# Reworking an antibody interface, one substitution at a time

The target is the DUF1652 domain-containing protein from Pseudomonadaceae.

Target sequence: MNPPSCHDVAELLHRSYPLFDFTCDRQEDGRYLISLQSRYTSTPRTNVIGIHGNELRTDRQVRDLGMELICGLM

Starting antibody Fv, heavy and light variable domains: VH: QVQLQESGPGLVEPSGTLSLTCAVSGGSMTRRYVWTWVRQTPGTGLEWIGEIYYGGNTYYNPSLKSRVTISVDKSKNQFSLKLSSVIAADTAAYYCARANRFNMEYGYWGQGTLVTVSS VL: DIQMTQSPSSLSASVGDRVSITCRASQNIDNFLNWYQQKPGKAPKLLINAATRLQSGVPSRVSGSGSGTDFTLTISSLQSEDFATYYCQQVLGSSSTFGQGTKVEIK

Modelled complex:
């Protein structure tokens, strides 16, 4: 099973939630760090660590995680 | 209100297995939380043992990794610690804790339980 | 592993004193640092998350500062309930680590 690329994860999240800016980075242990910020407010960027590749296997899983992260900001 | 409570034998023989359970009440296990074990001795202070995610992925302190297993039982709202091949240095207070993974906020801790490895 | 070095190991102070405790990380951890207070027989209590964010119910005389590798916990006017042991914790690495603790004792 190949882990998803951070580029692909961030790109899908940008396309799915255009009001937010996402970044994705890979930690040394293979977990993901995802950062997000609303494009239209002055809120600080939020970093979320400890995301596993098995949470990101499908486009639906990535979009579902993205919505969960956005709801956590609100 | 969320509460965490450790339970298990307070005395373990050398070379045996330390086995603890953390019962979670007042809240449920969801993907937002990470379930953690930490221990403490007067000589070494606080030591992170490891953690388990809702999906079952685990991460362990490298110094303990060969001897430690953390597991979760979602139907019982519990998670557990097993530490094998115990030695006197494993005598410690053991805490369970819950972290909010989105800000790594360890806001809820059990009261702690002392486990002694007898000589 | 990311090593956390706390200084001092202990200090003696009087009510009203300003005290500062430092933590140094062996590598850049951005703001992924927590501060705790612990009293005898009790679990650690989270005071500060993300290096500077004060937890609900923690008095404003407690503050955190720093980012990267050098972090400071400051109590601006020590009160009797502040005599305790304080720990920092990094939460960026693949395994989390704590500083060795700083015991704040009454003079």
């Amino acid at each position: 099973m190949n882990p998803p690329s951070c580029h692909d994860v961030a790109e899908l999240l940008h396309r799915s939630y255009p009001l937010f800016d996402f970044t994705c980075d890979r930690q040394e242990d293979g977990r993901y760090l995802i950062s997000l910020q609303s494009r239209y407010t002055s809120t600080p960027r939020t970093n979320v660590i400890g995301i596993h590749g098995n949470e990101l296997r499908t486009d639906r899983q990535v979009r579902d995680l993205g919505m969960e992260l956005i709801c956590g900001l609100m | 209100q969320v509460q965490l409570q450790e339970s298990g034998p307070g005395l373990v023989e050398p070379s045996g297995t330390l086995s603890l359970t953390c019962a979670v009440s007042g809240g449920s296990m969801t993907r937002r939380y990470v379930w953690t074990w930490v221990r403490q001795t007067p000589g070494t202070g606080l030591e992170w043992i490891g953690e388990i995610y809702y999906g079952g992925n685990t991460y362990y302190n490298p110094s303990l990794k060969s001897r430690v297993t953390i597991s979760v039982d979602k139907s019982k709202n519990q998670f557990s610690l097993k530490l094998s091949s115990v030695i006197a240095a494993d005598t410690a207070a053991y805490y369970c804790a819950r972290a909010n993974r989105f800000n790594m906020e360890y806001g809820y801790w059990g009261q702690g339980t002392l486990v002694t490895v007898s000589s | 592993d990311i090593q956390m070095t706390q200084s001092p190991s202990s200090l003696s102070a009087s009510v009203g004193d300003r005290v500062s405790i430092t933590c140094r990380a062996s590598q850049n951890i951005d703001n992924f640092l927590n501060w705790y207070q612990q009293k005898p027989g009790k679990a650690p209590k989270l005071l500060i998350n993300a290096a500077t964010r004060l937890q609900s119910g923690v008095p404003s005389r407690v503050s955190g500062s720093g980012s990267g590798t050098d972090f400071t916990l400051t109590i601006s006017s020590l009160q009797s309930e502040d005599f305790a042991t304080y720990y920092c914790q990094q939460v960026l690495g693949s395994s989390s680590t704590f500083g060795q603790g700083t015991k704040v004792e009454i003079k």

No binding was measured for this document: every structure and every effect described here is a computed prediction. Residues marked H: or L: belong to the antibody's heavy or light chain, those without a prefix belong to the target, and each chain is numbered sequentially from its first residue.

## L:F32M

The first mutant replaces the phenylalanine at L:32, in CDR-L1, with methionine. Predicted binding is much stronger, and the substitution enters the working design. L:F32 lies against L33, N47 and I49; L:M32 keeps N47 and I49 but gives up L33. Meanwhile H:F102 gains contact with T46 and G72, and H:N103 with T46. A plausible reason is that methionine, flexible and without a rigid ring, still covers the nonpolar surface while letting the neighboring heavy-chain loop settle more closely.

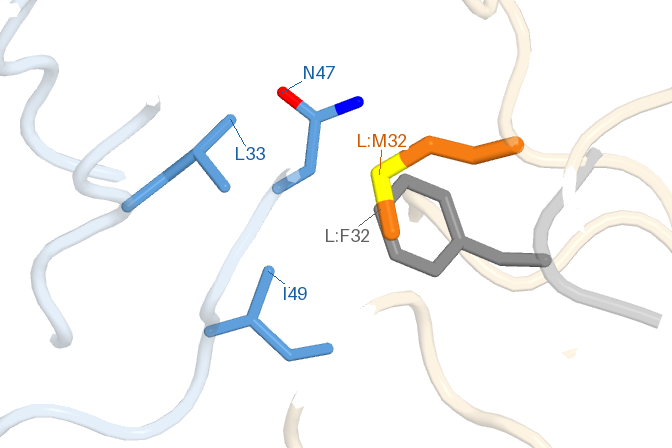
Close-up of L:F32M, with the old side chain in gray, the new one in orange and target residues L33, N47 and I49 in blue. These views use one predicted model apiece and draw its polar contacts as dashes; the discussion ignores those that don't recur across predictions.

## H:N103R

Here the asparagine at H:103, in CDR-H3, becomes arginine. The mutant is less likely to bind, by the model, so the working design keeps its asparagine. H:N103 touches T46 and hydrogen-bonds to the backbone of N47 through both its side chain and its own backbone. H:R103 loses all of this and hydrogen-bonds instead to the backbone of G72. Next to it, H:F102 leaves T46 and G72 for E68. Arginine is probably too long for a place that suits a compact polar side chain.

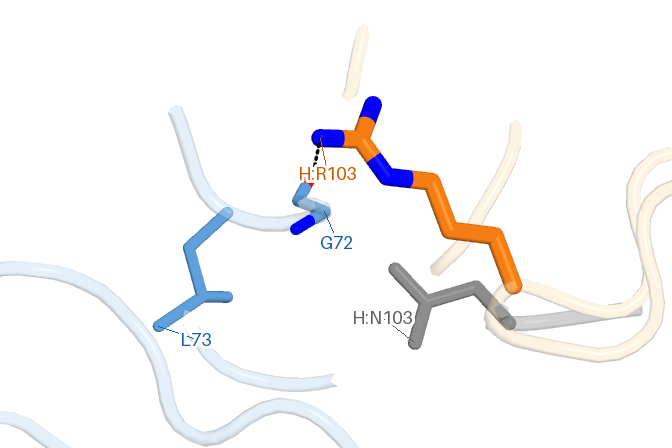
Close-up of H:N103R, the old binder laid onto the new pose, with target residues G72 and L73.

## H:E105P

Further along CDR-H3, the glutamate at H:105 is replaced by proline. The substitution is predicted to improve binding, and it is carried forward. Neither residue makes a lasting contact with the target, so the contacts do not explain the gain. Proline restricts the backbone, and a steadier loop is one possibility, though nothing here demonstrates it.

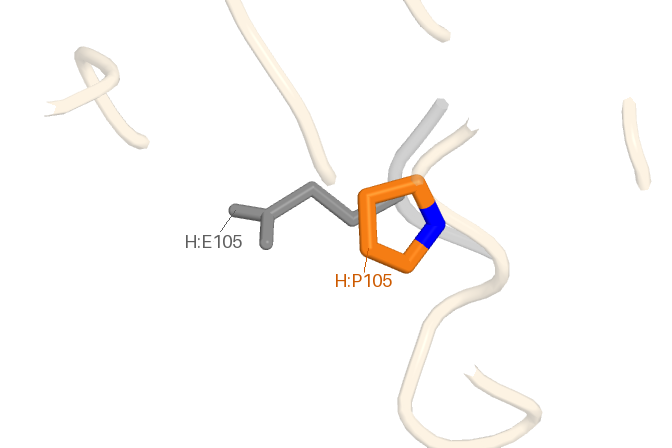
Close-up of H:E105P, where no target residue is close enough to be drawn.

## H:R32Y

In CDR-H1, tyrosine takes the place of the arginine at H:32. Predicted binding is much weaker, and the working design stands. The arginine only grazes E68 and G72, whereas the tyrosine rests more firmly against E68. More contact therefore accompanies a worse result. The likely cost is the lost positive charge, which suits the neighborhood of an acidic residue even without a formed salt bridge.

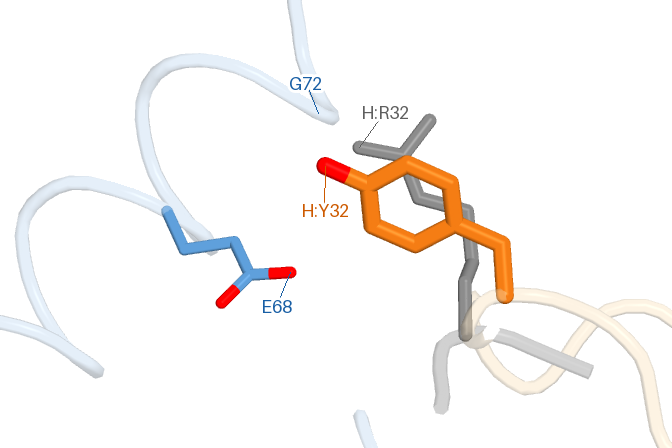
Close-up of H:R32Y, with target residues E68 and G72.

## H:F102I

The phenylalanine at H:102, in CDR-H3, becomes isoleucine. This mutant is more likely to bind, by the model, and it becomes the working design. H:F102 sits against V48, L69 and G72; H:I102 keeps V48 and L69 and lets go of G72. Isoleucine is smaller but still fully nonpolar, so it may fill the space between these aliphatic side chains with less crowding than an aromatic ring.

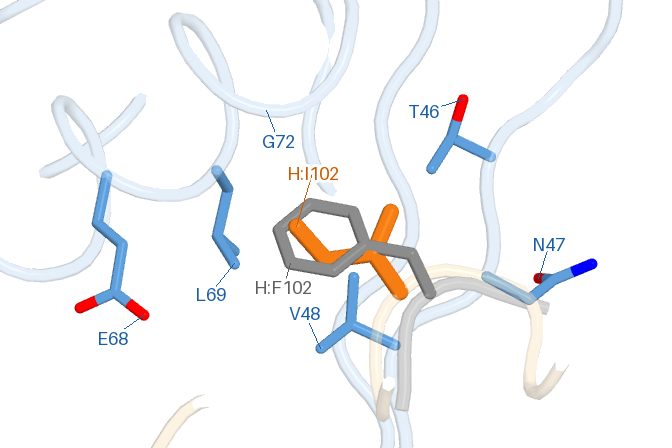
Close-up of H:F102I, with target residues T46, N47, V48, E68, L69 and G72.

## L:S94N

In CDR-L3, the serine at L:94 is exchanged for asparagine. Predicted binding is essentially unchanged, and the serine stays. L:S94 meets R31 through a hydrogen bond from its own backbone. L:N94 keeps that bond and adds contact with D29. Since the shared bond does not involve the side chain, the choice of side chain may simply matter little here.

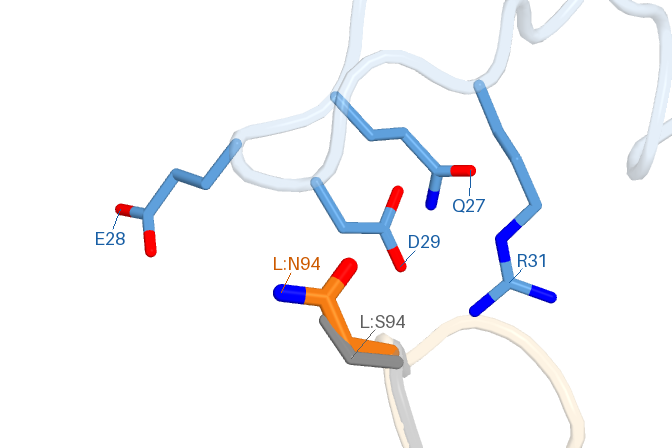
Close-up of L:S94N, with target residues Q27, E28, D29 and R31.

## H:R101Y

Now the arginine at H:101, in CDR-H3, becomes tyrosine. The substitution is predicted to impair binding severely, and it is not kept. H:R101 forms a salt bridge with E55, hydrogen-bonds through its side chain to the backbone of G50, pairs backbone to backbone with I49 and lies against V48. H:Y101 keeps only V48 from that set, adding contacts with I51, L65 and L69 and both contact and a hydrogen bond with E68.

The surroundings shift too. H:R32 takes over the salt bridges to E55 and E68 that H:R31 had made, H:E51 loses its salt bridge with R31, and H:Y53 gains a hydrogen bond to the backbone of I49. The new contacts evidently do not compensate, probably because a neutral tyrosine cannot replace arginine's charge beside E55.

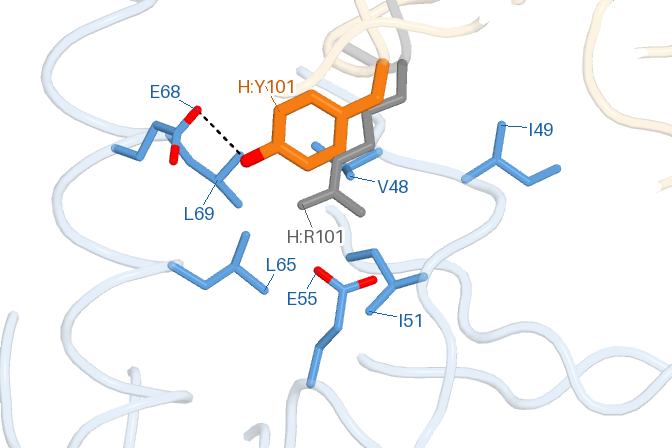
Close-up of H:R101Y, with target residues V48, I49, I51, E55, L65, E68 and L69.

## L:M32F

This mutant returns L:32 to phenylalanine, now with H:P105 and H:I102 in place. Predicted binding is much weaker, so methionine remains. The ring recovers L33 while still touching N47 and I49. Elsewhere, H:R31 loses its salt bridge with E55, H:N103 its contact with T46 and L:D30 its hydrogen bond to N47; H:R32 gains a salt bridge with E68. As before, phenylalanine touches more at its own position but does worse overall, which fits the idea that a rigid ring here disturbs its neighbors.

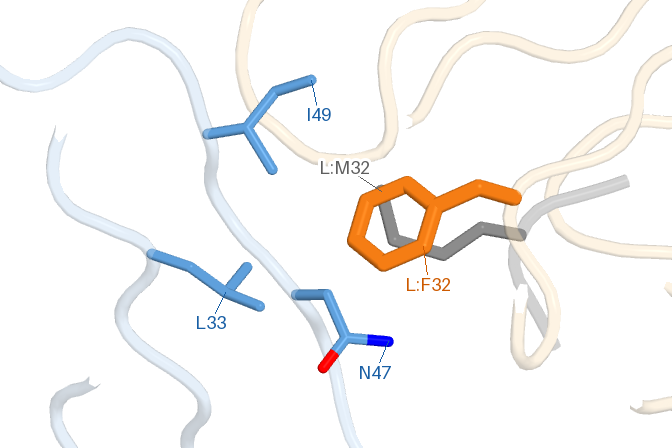
Close-up of L:M32F, with target residues L33, N47 and I49.

## H:T58A, L:R53N and L:S96R

Three substitutions are made together: threonine to alanine at H:58 in CDR-H2, arginine to asparagine at L:53 in CDR-L2, and serine to arginine at L:96 in CDR-L3. The combination is predicted to improve binding, and all three are carried forward. At H:58 and L:53, neither the old nor the new residue makes a lasting target contact. L:S96 makes none either, while L:R96 places its positive charge near that of R31, which on its own looks unfavorable. Nearby, L:L92 gains contact with L33. The contacts do not account clearly for the gain, and no single substitution can be credited with it.

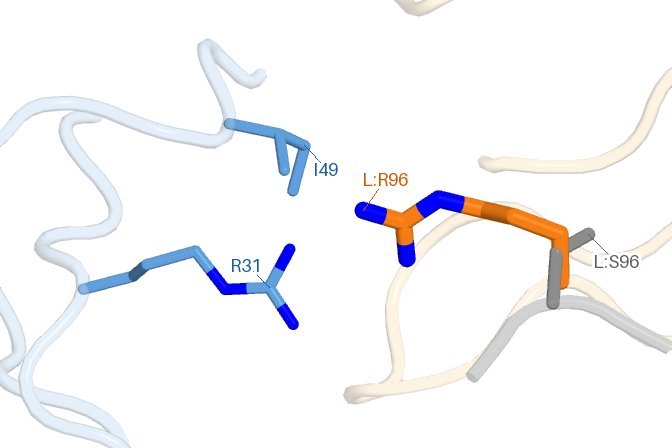
Close-up of L:S96R, with target residues R31 and I49.

## L:S94A

The serine at L:94 is next trimmed to alanine. The model sees practically no difference in binding, and the working design keeps serine. The backbone hydrogen bond to R31 is present before and after. Losing the hydroxyl costs nothing noticeable, presumably because the backbone does the work.

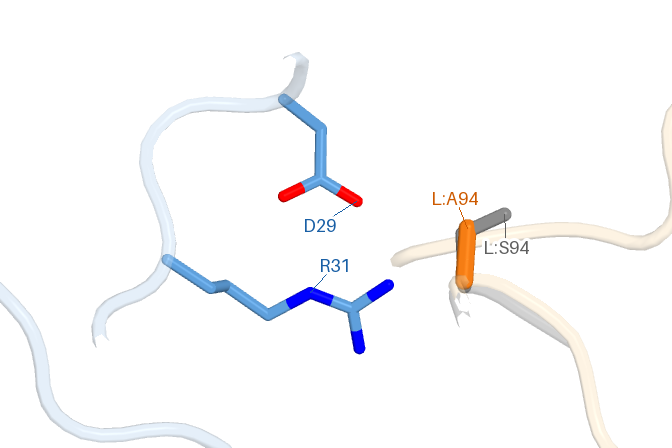
Close-up of L:S94A, with target residues D29 and R31.

## H:R101H

At H:101, histidine now replaces arginine. The mutant is much less likely to bind, by the model, and is set aside. H:H101 retains the contact with V48 and the backbone pairing with I49, but it loses the salt bridge with E55 and the side-chain hydrogen bond to the backbone of G50, gaining one to E68.

Around it, H:I102 reaches E68, L:M32 reaches L33 and L:V91 reaches I49, while H:Y53 loses R31 and H52 and H:Y59 loses its hydrogen bond to H52. Histidine is shorter than arginine and at most partly charged near neutral pH, so it is probably a poor stand-in beside E55.

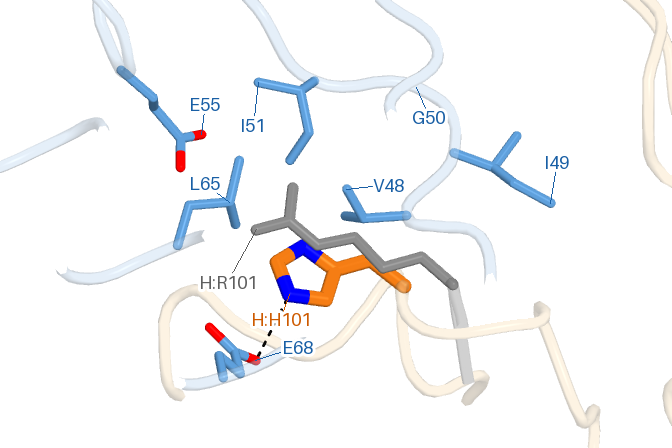
Close-up of H:R101H, with target residues V48, I49, G50, I51, E55, L65 and E68.

## H:N57D, H:Y59K and L:N31D

This mutant combines asparagine to aspartate at H:57 and tyrosine to lysine at H:59, both in CDR-H2, with asparagine to aspartate at L:31 in CDR-L1. Together they are predicted to impair binding severely, and none is adopted. H:D57 trades contact with H52 for a salt bridge with R31. H:K59 gains a salt bridge with D29 but gives up the tyrosine's contacts with D29, R31 and H52 and its hydrogen bond to H52. L:D31 keeps its hydrogen bond to N47 and loses the one to the backbone of R45.

H:E51 also loses its salt bridge with R31, and H:Y53 its hydrogen bond to R31 and its contact with H52. The new charge pairs may not repay the loss of tyrosine's broad aromatic surface, but the trial cannot separate the three effects.

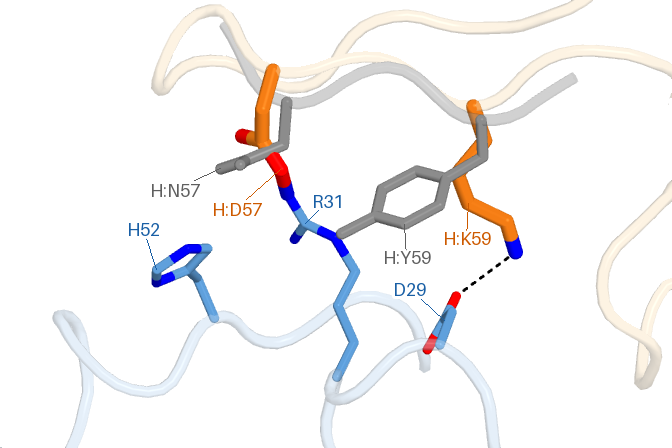
Close-up of H:Y59K and H:N57D, with target residues D29, R31 and H52.

## H:R32Y, H:I102F and L:R96S

Here H:32 changes from arginine to tyrosine, H:102 goes back from isoleucine to phenylalanine, and L:96 goes back from arginine to serine. Predicted binding is much weaker, and the working design is unchanged. Both H:R32 and H:Y32 only skim E68. H:F102 keeps V48 and L69 and adds T46, G72 and L73, and L:S96 removes the like charge near R31.

H:R101 even gains a hydrogen bond to the backbone of I49. Against this, H:Y53 loses contact with R31 and H52, and H:Y59 its hydrogen bond to H52. The loss of positive charge at H:32 may contribute, as in the single mutant, but the shares cannot be divided here.

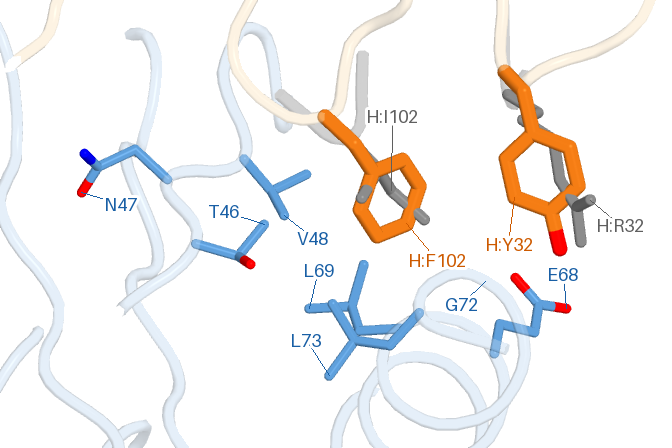
Close-up of H:I102F and H:R32Y, with target residues T46, N47, V48, E68, L69, G72 and L73.

## H:Y53Q

In CDR-H2, glutamine replaces the tyrosine at H:53. The substitution is predicted to impair binding, and tyrosine is retained. H:Y53 lies against R31, G50 and H52 and hydrogen-bonds to R31; H:Q53 offers only a side-chain hydrogen bond to the backbone of G50.

H:I102 shifts from V48 to E68, H:Y59 loses its hydrogen bond to H52, and H:R101 loses its bond to the backbone of G50. H:N103 gains a hydrogen bond to N47, and L:M32 contact with L33. Glutamine is polar but has no ring, so it probably cannot cover R31 and H52 as tyrosine does.

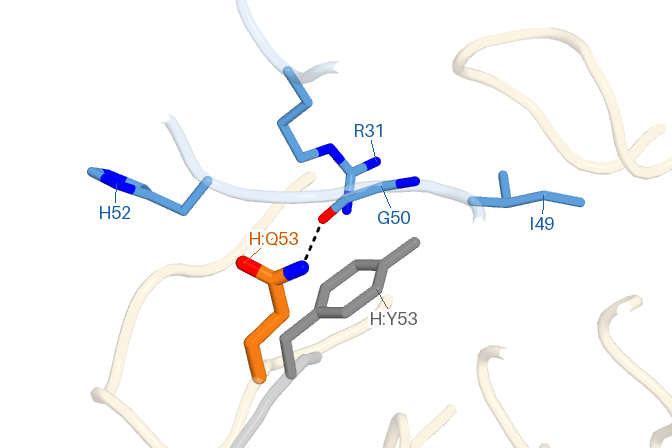
Close-up of H:Y53Q, with target residues R31, I49, G50 and H52.

## H:Y59D

At H:59, tyrosine gives way to aspartate. This mutant is much less likely to bind, by the model, and is not carried forward. H:D59 keeps a hydrogen bond to H52 and gains a salt bridge with R31, but the tyrosine's contacts with D29, R31 and H52 disappear.

The salt bridges between H:R31 and E55 and between H:E51 and R31 are lost, as is the hydrogen bond from H:Y53 to R31; H:N57 gains one to N54. One new salt bridge seems a poor exchange for a large aromatic side chain.

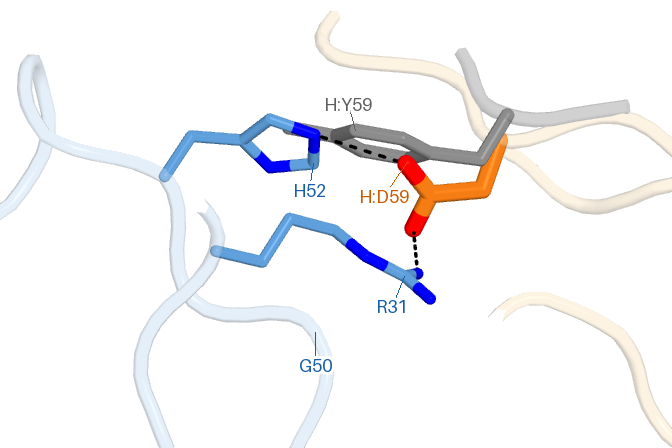
Close-up of H:Y59D, the old binder laid onto the new pose, with target residues R31, G50 and H52.

## L:N31L

In CDR-L1, leucine replaces the asparagine at L:31. Predicted binding stays about level, and the working design keeps asparagine. L:N31 hydrogen-bonds to N47 and to the backbone of R45; L:L31 has neither bond and merely brushes P44 and R45. Those hydrogen bonds may add little overall, since polar groups must give up water to form them.

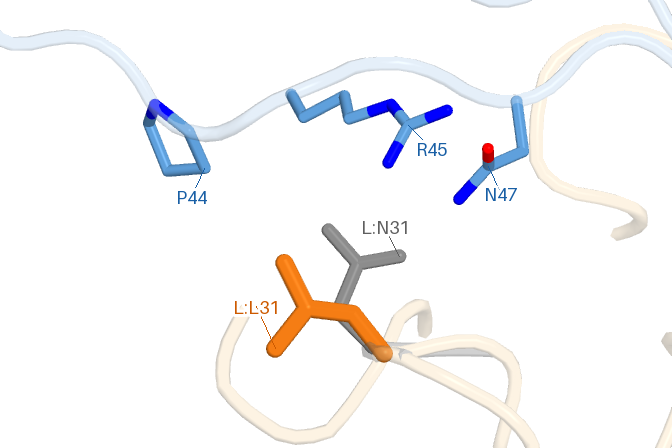
Close-up of L:N31L, with target residues P44, R45 and N47.

## H:Y59E

Glutamate now takes the place of the tyrosine at H:59. Predicted binding is much weaker, and the tyrosine stays. Its contacts with D29, R31 and H52 and its hydrogen bond to H52 vanish, leaving H:E59 with its negative charge close to that of D29.

Further away, H:R101 loses its hydrogen bond to the backbone of G50, L:L92 its contact with L33 and L:S94 its backbone bond to R31. The missing aromatic surface is the likeliest cause, with charge repulsion probably adding to it.

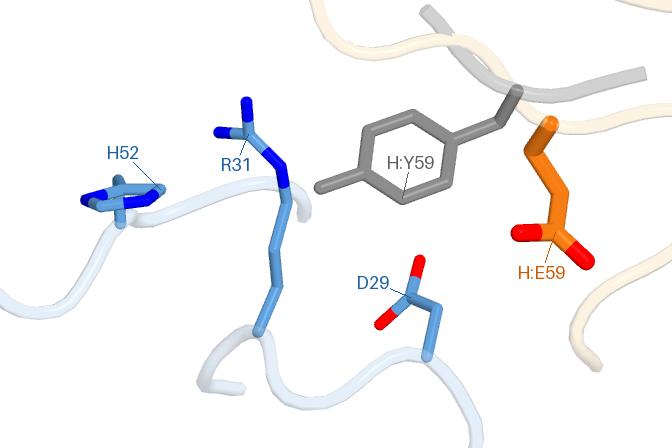
Close-up of H:Y59E, with target residues D29, R31 and H52.

## The overall best design

The best design is the working design as it stood after H:T58A, L:R53N and L:S96R joined L:F32M, H:E105P and H:F102I. Its predicted binding is much stronger than that of the starting antibody.

Best design, heavy and light variable domains: VH: QVQLQESGPGLVEPSGTLSLTCAVSGGSMTRRYVWTWVRQTPGTGLEWIGEIYYGGNAYYNPSLKSRVTISVDKSKNQFSLKLSSVIAADTAAYYCARANRINMPYGYWGQGTLVTVSS VL: DIQMTQSPSSLSASVGDRVSITCRASQNIDNMLNWYQQKPGKAPKLLINAATNLQSGVPSRVSGSGSGTDFTLTISSLQSEDFATYYCQQVLGSSRTFGQGTKVEIK

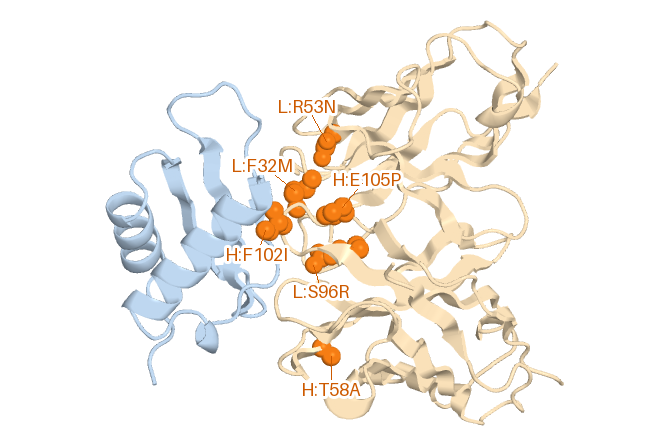
The whole final complex, with the target in pale blue, the binder in pale orange and the side chains that differ from the start as orange spheres.

## What this target wants from a binder

The predictions favor arginine at H:101, where it meets E55 and the backbone of G50; both tyrosine and histidine fare much worse. They also favor a positive charge at H:32, near E68, although the evidence is one single mutant and one combination. H:R31 and H:E51 form salt bridges with E55 and E68 and with R31, respectively, but neither was varied.

Around R31 and H52, the predictions favor tyrosine. At H:59, aspartate and glutamate each fail alone, and lysine fails in company, so a matching charge is no substitute for the ring. At H:53, glutamine is also worse.

Against the nonpolar patch, shape seems to matter more than the amount of contact. Methionine is favored over phenylalanine at L:32, tested in both directions. Isoleucine is favored at H:102, though the return to phenylalanine was tested only alongside other changes. A compact asparagine suits H:103 better than a long arginine.

L:94 tolerates serine, asparagine or alanine, and L:31 accepts leucine as readily as asparagine, so neither looks like a place to seek large gains. Proline at H:105 helps for reasons the contacts do not show, and the benefit of H:T58A, L:R53N and L:S96R belongs to the set until each is tested alone. Above all, the predictions advise against giving up the arginine at H:101 or the tyrosines of CDR-H2 for a new contact elsewhere.